Designing an antibody Fv against a bacterial YjbQ family protein

The target is a bacterial YjbQ family protein: MDTQESNYFCELEIRSAKHSQFLSLTDKIEEEIQHRGWYDGLLHIFIPHTTAGITIQEDADPDVIKDILYVLDRIVPWHDPSYCHTEGNAAAHIKTALLGNSVHCNVKEGRLRLGRWQGIFLCEFDGPRTRKVQLTFLPFNK

The starting heavy (HC) and light (LC) variable domains, each numbered sequentially, are: VH: QVQLVQSGAEVKKPGASVKVSCKASGYDFNYYYMHWVRQAPGQGLEWMGEILASDGDTNYNEKFNTRVTMTRDTSTSTVYMELSSLRSEDTAVYYCVLVPIFSVGSVTDYWGQGTTVTVSS VL: DIQLTQSPSFLSASVGDRVTITCSASTSDYEDEWYQQKPGKAPKLLIYTTDELGSGVPSRFSGSGSGTEFTLTISSLQPEDFATYYCHQETDSTYTFGQGTKLEIK

Predicted starting complex, target first:
Amino acid sequence: MDTQESNYFCELEIRSAKHSQFLSLTDKIEEEIQHRGWYDGLLHIFIPHTTAGITIQEDADPDVIKDILYVLDRIVPWHDPSYCHTEGNAAAHIKTALLGNSVHCNVKEGRLRLGRWQGIFLCEFDGPRTRKVQLTFLPFNK
Amino acid sequence: QVQLVQSGAEVKKPGASVKVSCKASGYDFNYYYMHWVRQAPGQGLEWMGEILASDGDTNYNEKFNTRVTMTRDTSTSTVYMELSSLRSEDTAVYYCVLVPIFSVGSVTDYWGQGTTVTVSS
Amino acid sequence: DIQLTQSPSFLSASVGDRVTITCSASTSDYEDEWYQQKPGKAPKLLIYTTDELGSGVPSRFSGSGSGTEFTLTISSLQPEDFATYYCHQETDSTYTFGQGTKLEIK
Repeated sequence: MDTQESNYFCELEIRSAKHSQFLSLTDKIEEEIQHRGWYDGLLHIFIPHTTAGITIQEDADPDVIKDILYVLDRIVPWHDPSYCHTEGNAAAHIKTALLGNSVHCNVKEGRLRLGRWQGIFLCEFDGPRTRKVQLTFLPFNK
Repeated sequence: QVQLVQSGAEVKKPGASVKVSCKASGYDFNYYYMHWVRQAPGQGLEWMGEILASDGDTNYNEKFNTRVTMTRDTSTSTVYMELSSLRSEDTAVYYCVLVPIFSVGSVTDYWGQGTTVTVSS
Repeated sequence: DIQLTQSPSFLSASVGDRVTITCSASTSDYEDEWYQQKPGKAPKLLIYTTDELGSGVPSRFSGSGSGTEFTLTISSLQPEDFATYYCHQETDSTYTFGQGTKLEIK
């Protein structure tokens, strides 16, 4: 039995192209919801990485993401002589810890129930890489 | 099916420019990077740069930075690579490579058929 | 820029042989990919993220490695496997190929 092929689980592969980059997942997740018939329930979205996270943030104005990345770089500099992590990417780990690795979203009538301005973003902090995104659907009606 | 069709072979003189096109079909234009990779006769693969199809953002190999320009036309799903100030060492097969942002299950990419550019006096 | 050096540059083998090709990177922070190219054809992705099979790639191909040392292994050569193999790594928006390993029929 392969759990990656269950009706209620899907794993996506996402290719980032930049060292730091937010990639919108919203439209692709909507496609998977439709394809799999996930109608009413709770969607859990998990990033199984320590140097990439996830957030729900404004998708309408790209300057919001730009400002987020700017501030994250100011408060978590890439280089700091006090960092102990020998691989040299401590800042990516810290930024990921600040944002977290999972979000939840309601699904109603086969659609994500996001607010008007909201998008779901994979948050790359140590790219370019191929990243996994795990979707787990918990239906309300069994 | 995803299909990439590149423009035909070109013969150019040193100092000229060449513009190669790559038309993509069977894939949503908003969800891929297009790379360009060249291969001189009997040589290995050399990455030239990439363009994000959705917004036109580019990243070029510094070796070509002053001579290469990549653009796209969203209405025709076509990406262009232009190389200026051609030299004899620019003689190569030029490939476009469609790299999906998203994959389900396993990853792949798609390569065009290649465009031969010959630079000779 | 990262440099990738493949070994051997040239390999002669028979159908049924087990073959290993290595790739050494000048820095240690990146994942390795492998491509196969037959004469007159475009390259095809075999391995991504060091050890994952590309779409439609036969299971006789495998990748491994970490740090600066990576390998491509073909467990039992088939006639269609005689080709040139390239390792490849993506870095901070830069993409680098090894010089290639030509695998010929003995």

Every structure and outcome here is a computed prediction, with no experiment to confirm it.

1. We begin with LC E31P and E90K. LC Glu31 grazes target Arg129, and LC Glu90 forms a salt bridge with target Arg15. The binder bearing both swaps is predicted to stick better than the starting design, and becomes our incumbent. LC Pro31 packs on target Arg129, and LC Lys90 on target Pro128. New backbone hydrogen bonds link HC Thr108 to target Arg15 and LC Asp29 to target Arg129. Together, these gains may outweigh the lost bridge.

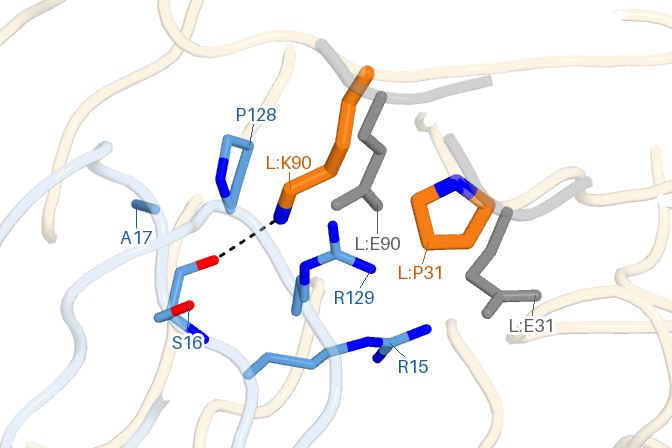
LC E90K and E31P near target Arg15, Pro128 and Arg129, with old side chains gray, new ones orange and target residues blue. In every panel, a dashed line is a polar contact in that particular model; the text counts only contacts that most of the models share.

2. Next come HC D57L and D109G. HC Asp57 pairs with target Lys18, while HC Asp109 skims target Arg15. Compared with the incumbent, this variant gives far looser predicted binding, with no reliable pose. Leucine cannot form the salt bridge, and glycine may loosen the HC CDR3 loop.

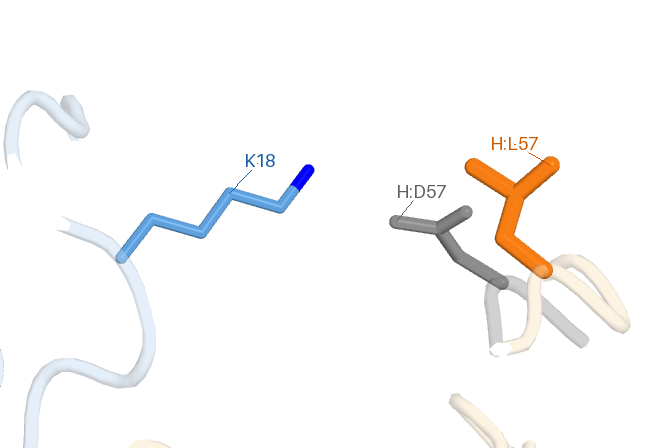
HC D57L, overlaid on the earlier pose, with target Lys18.

3. Now take HC I101P and T108D. Both original residues make backbone hydrogen bonds to target Arg15. Our reading of the prediction is probably a much worse binder, one the model cannot place with confidence. Proline lacks a backbone NH and restricts the chain, so it could disrupt this pairing, though the aspartate may contribute.

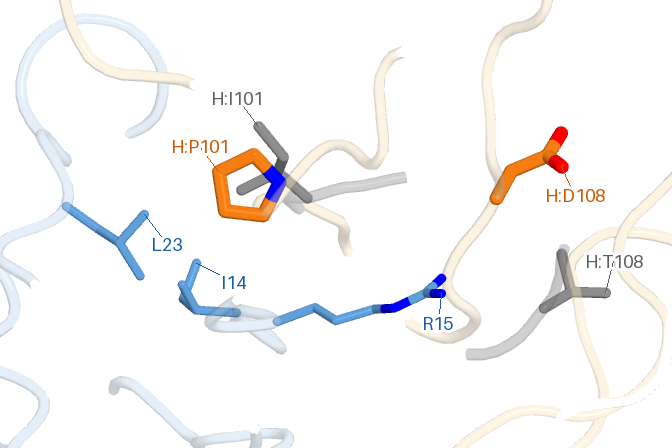
HC I101P and T108D with target Ile14, Arg15 and Leu23.

4. Consider HC Y31I and V99T. In the incumbent, HC Tyr31 brushes target Asp27, Lys28 and Glu31, and HC Val99 packs on target Arg15. Here predicted binding stays put, and we keep the incumbent. HC Ile31 finds no steady partner, while HC Thr99, shaped like valine, preserves the packing. The HC Asp57 bridge and the HC Tyr33 bond to target Arg15 disappear. Gains may compensate, including HC Phe29 packing on target Glu31 and HC Gly105 pairing with the backbone of target Glu11.

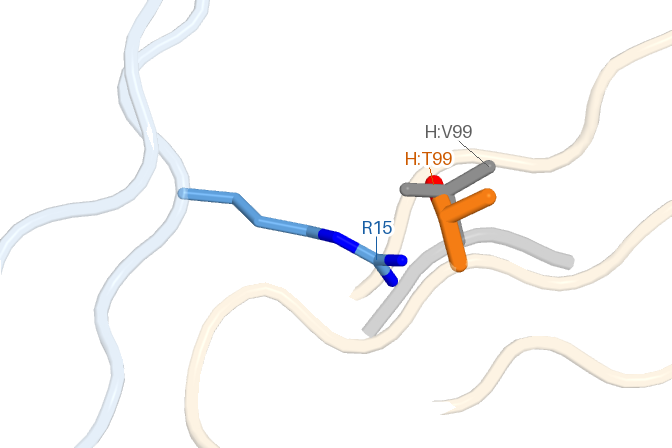
HC V99T with target Arg15.

5. We turn to HC F102Q and LC Y48S. HC Phe102 rests on target Ile14 and Lys28, and LC Tyr48, a framework residue, hydrogen-bonds to target Glu13 and packs on target Thr130. This variant is expected to stick far worse than the incumbent, and has no dependable pose. Removing both rings probably sacrifices packing that these polar replacements cannot supply.

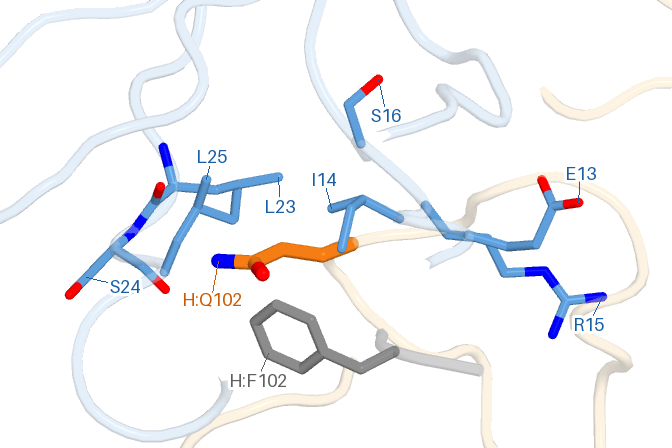
HC F102Q, overlaid on the earlier pose, with target Glu13, Ile14, Arg15 and Leu25.

6. This variant combines HC V99Y, F102I and V104L. HC Val99 packs on target Arg15, HC Phe102 on target Ile14 and Lys28, and HC Val104 lies lightly against target residues including Leu12 and Glu32. Against the incumbent, the swaps produce much looser modelled binding and no trustworthy placement. Crowding at HC 99 or 104 could be responsible, as could losing the ring at HC 102.

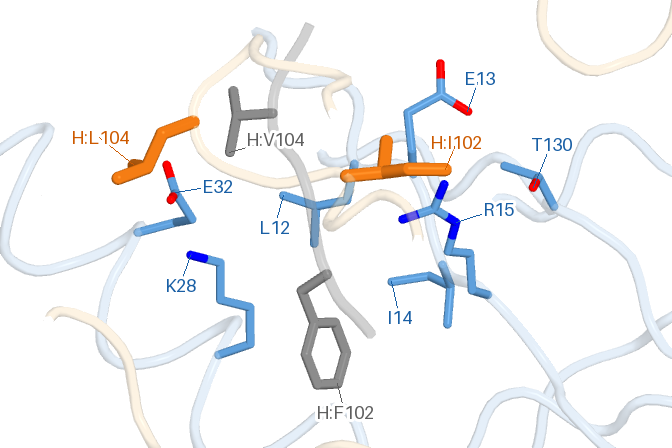
HC F102I and V104L, overlaid on the earlier pose, with target Leu12, Ile14, Lys28 and Glu32.

7. Next are HC P100K, LC P31L and LC T91I. HC Pro100 grazes target Arg15, LC Pro31 packs on target Arg129, and LC Thr91 skims target Pro128. The computed verdict is probably a far worse binder, with its position unresolved. The prolines may hold their loops in shape, but we cannot separate their loss from the added isoleucine.

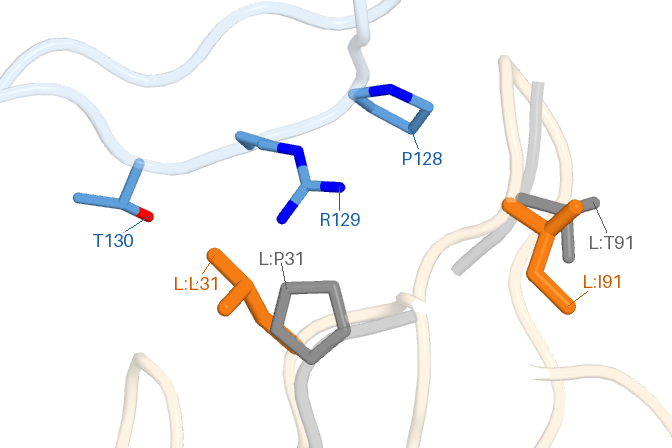
LC P31L and T91I, overlaid on the earlier pose, with target Pro128, Arg129 and Thr130.

8. LC T91I now comes with LC E52A. LC Thr91 has only that light contact with target Pro128, whereas LC Glu52 forms a salt bridge with target Lys132. Predicted binding goes down sharply, and no convincing pose emerges. The missing charge pair is a plausible cause, although LC Ile91, shared with the previous variant, is also suspect.

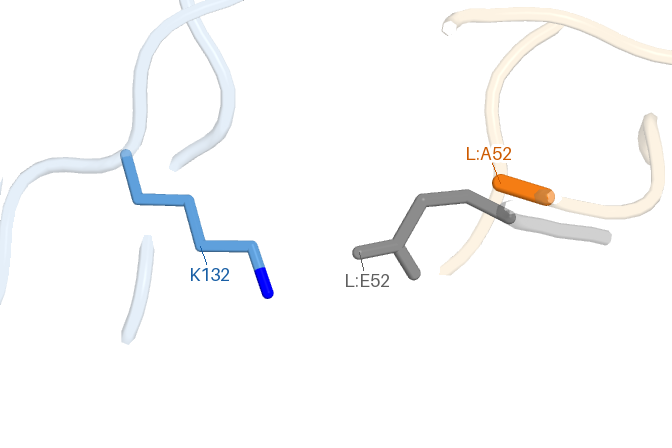
LC E52A with target Lys132.

9. Now we have HC Y33A and V104Y. HC Tyr33 hydrogen-bonds to the backbone of target Arg15 and packs on target Ala17, while HC Val104 makes only glancing contacts. The binder bearing these swaps is predicted to stick worse than the incumbent. HC Tyr104 packs on target Cys10, Leu12, Lys28 and Glu32, hydrogen-bonding to the last two, but HC Ala33 holds nothing steadily. The new contacts apparently cannot make up for losing HC Tyr33.

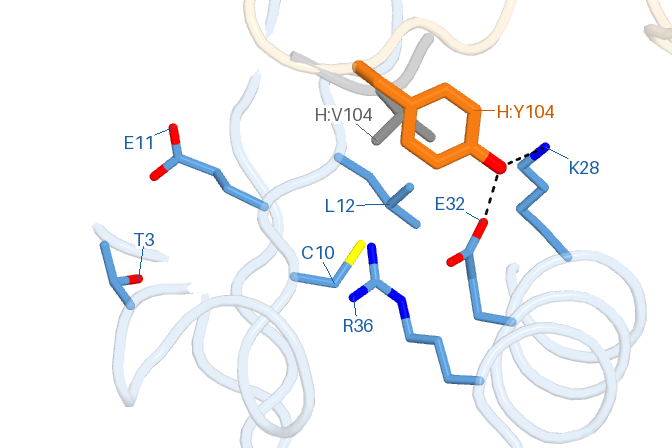
HC V104Y with target Cys10, Leu12, Lys28 and Glu32.

10. Take HC I101L and S103H. HC Ile101 and Ser103 pair backbone to backbone with target Arg15 and Glu13, respectively. Relative to the incumbent, we get far looser predicted binding and no credible pose. Both replacements could still make those bonds, so the contacts alone don't explain this. Perhaps the pairing needs a beta-branched residue at HC 101 or a small one at HC 103.

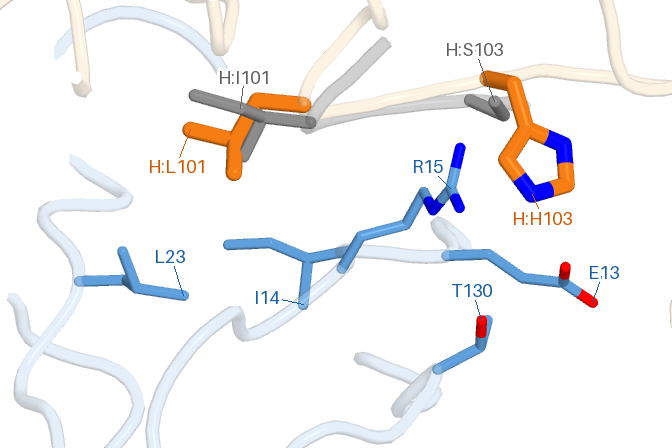
HC I101L and S103H with target Glu13, Ile14 and Arg15.

11. Here are HC G105L and T108N. HC Gly105 brushes target Glu11 and Glu13, and HC Thr108 makes its backbone hydrogen bond to target Arg15. The model points to a much worse binder and settles on no pose. Leucine may not fit where glycine does, or the loop may depend on the threonine.

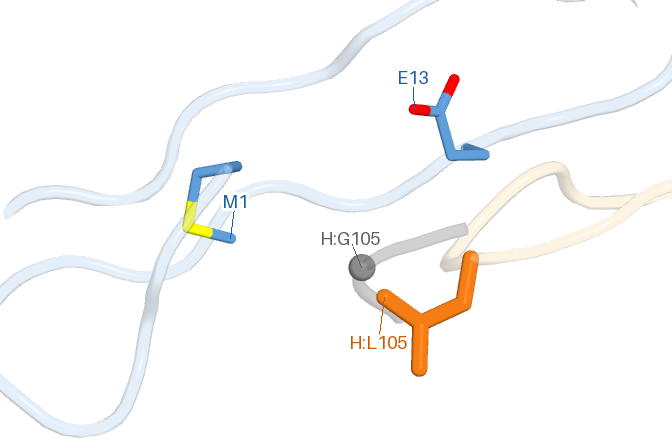
HC G105L, overlaid on the earlier pose, with target Met1 and Glu13.

12. We move to HC F102Y and LC D92E. HC Phe102 packs on target Ile14 and Lys28, and LC Asp92 just reaches target His19, Gly127 and Pro128. Predicted binding goes up, giving us a new incumbent. HC Tyr102 keeps the packing and hydrogen-bonds to the backbone of target Ser24, presumably through its hydroxyl. The longer LC Glu92 packs on target His19, and HC Gly105 pairs with the backbone of target Glu11. Either swap could account for the gain.

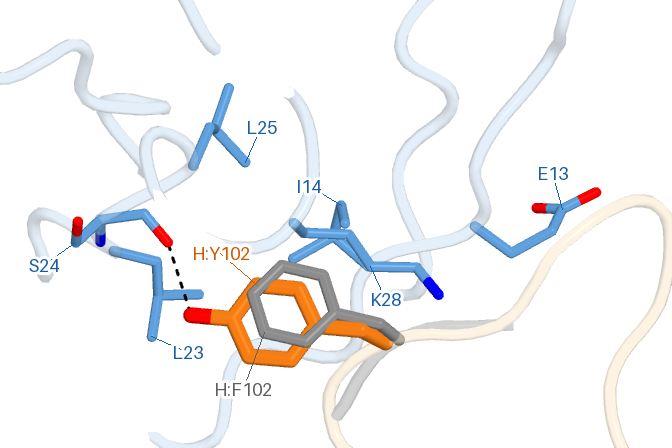
HC F102Y with target Ile14, Ser24 and Lys28.

13. Next come HC Y32I and LC Y95R. HC Tyr32 has no steady partner, and LC Tyr95 grazes target Ala17 and Pro128. This variant is expected to stick better than the incumbent, and replaces it. HC Ile32 also lacks steady contact, but LC Arg95, a long hydrogen-bond donor, reaches the backbone of target Ala17. HC Tyr31 also hydrogen-bonds to target Asp27, so the benefit may be partly indirect.

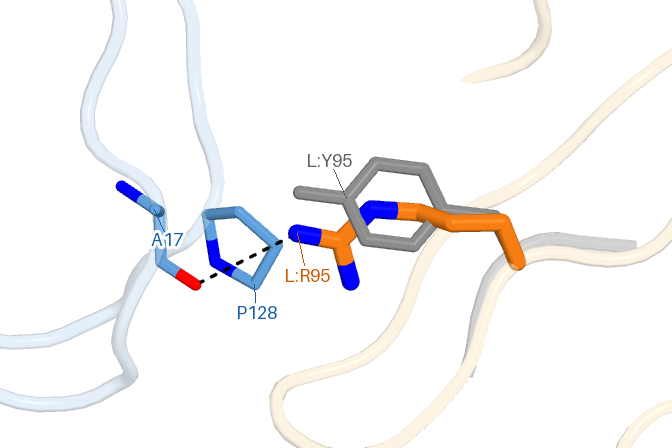
LC Y95R with target Ala17 and Pro128.

14. Consider HC D28N, HC N30L and LC T91S. Neither HC residue touches the target consistently, and LC Thr91 skims target Pro128. Compared with the incumbent, the swaps produce tighter predicted binding, and we keep them. Their own contacts are unchanged and don't explain why. HC Tyr33 gains a hydrogen bond to target Gln21, perhaps through a small loop adjustment.

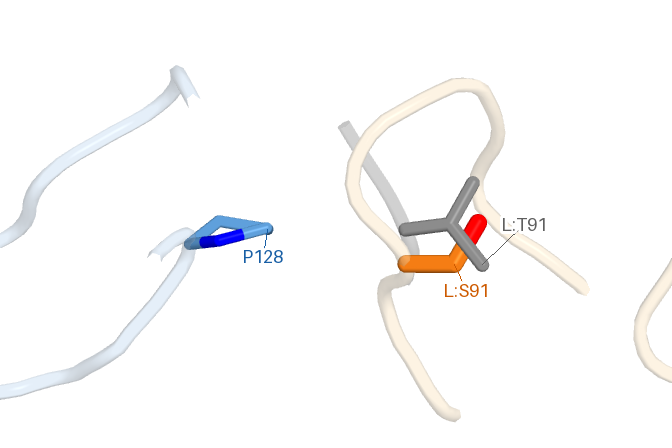
LC T91S with target Pro128.

The best design carries the swaps from variants 1, 12, 13 and 14, and is predicted to bind far better than the start: VH: QVQLVQSGAEVKKPGASVKVSCKASGYNFLYIYMHWVRQAPGQGLEWMGEILASDGDTNYNEKFNTRVTMTRDTSTSTVYMELSSLRSEDTAVYYCVLVPIYSVGSVTDYWGQGTTVTVSS VL: DIQLTQSPSFLSASVGDRVTITCSASTSDYPDEWYQQKPGKAPKLLIYTTDELGSGVPSRFSGSGSGTEFTLTISSLQPEDFATYYCHQKSESTRTFGQGTKLEIK

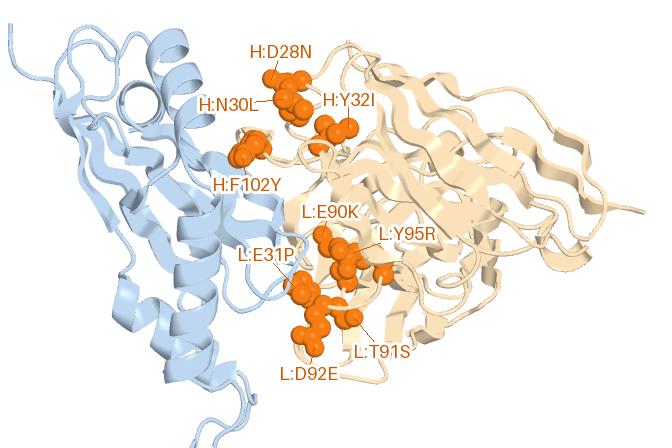
The whole final complex, with the target pale blue, the binder pale orange and changed side chains as orange spheres.

So what does this target want? The predictions favor an HC CDR3 that lies along the target strand, with HC Ile101, Ser103 and Gly105 pairing with the backbones of target Arg15, Glu13 and Glu11. HC Thr108 also bonds to target Arg15, and compact residues at HC 99 and 107 pack against it. HC 102 suits an aromatic ring, apparently best as tyrosine, against target Ile14, Ser24 and Lys28.

Around that core, they favor tyrosines at HC 31, HC 33 and LC 48, and acids at HC 57 and LC 52 facing target Lys18 and Lys132. They also favor LC Pro31 and Lys90 by target Arg129 and Pro128, and the long side chains of LC Glu92 and Arg95 reaching target His19 and Ala17.

The models argue against changing the prolines at HC 100 and LC 31, stripping the contacting rings, or adding bulk at HC 103, HC 105 or LC 91. Since the swaps always come in groups, each single-position preference remains an inference.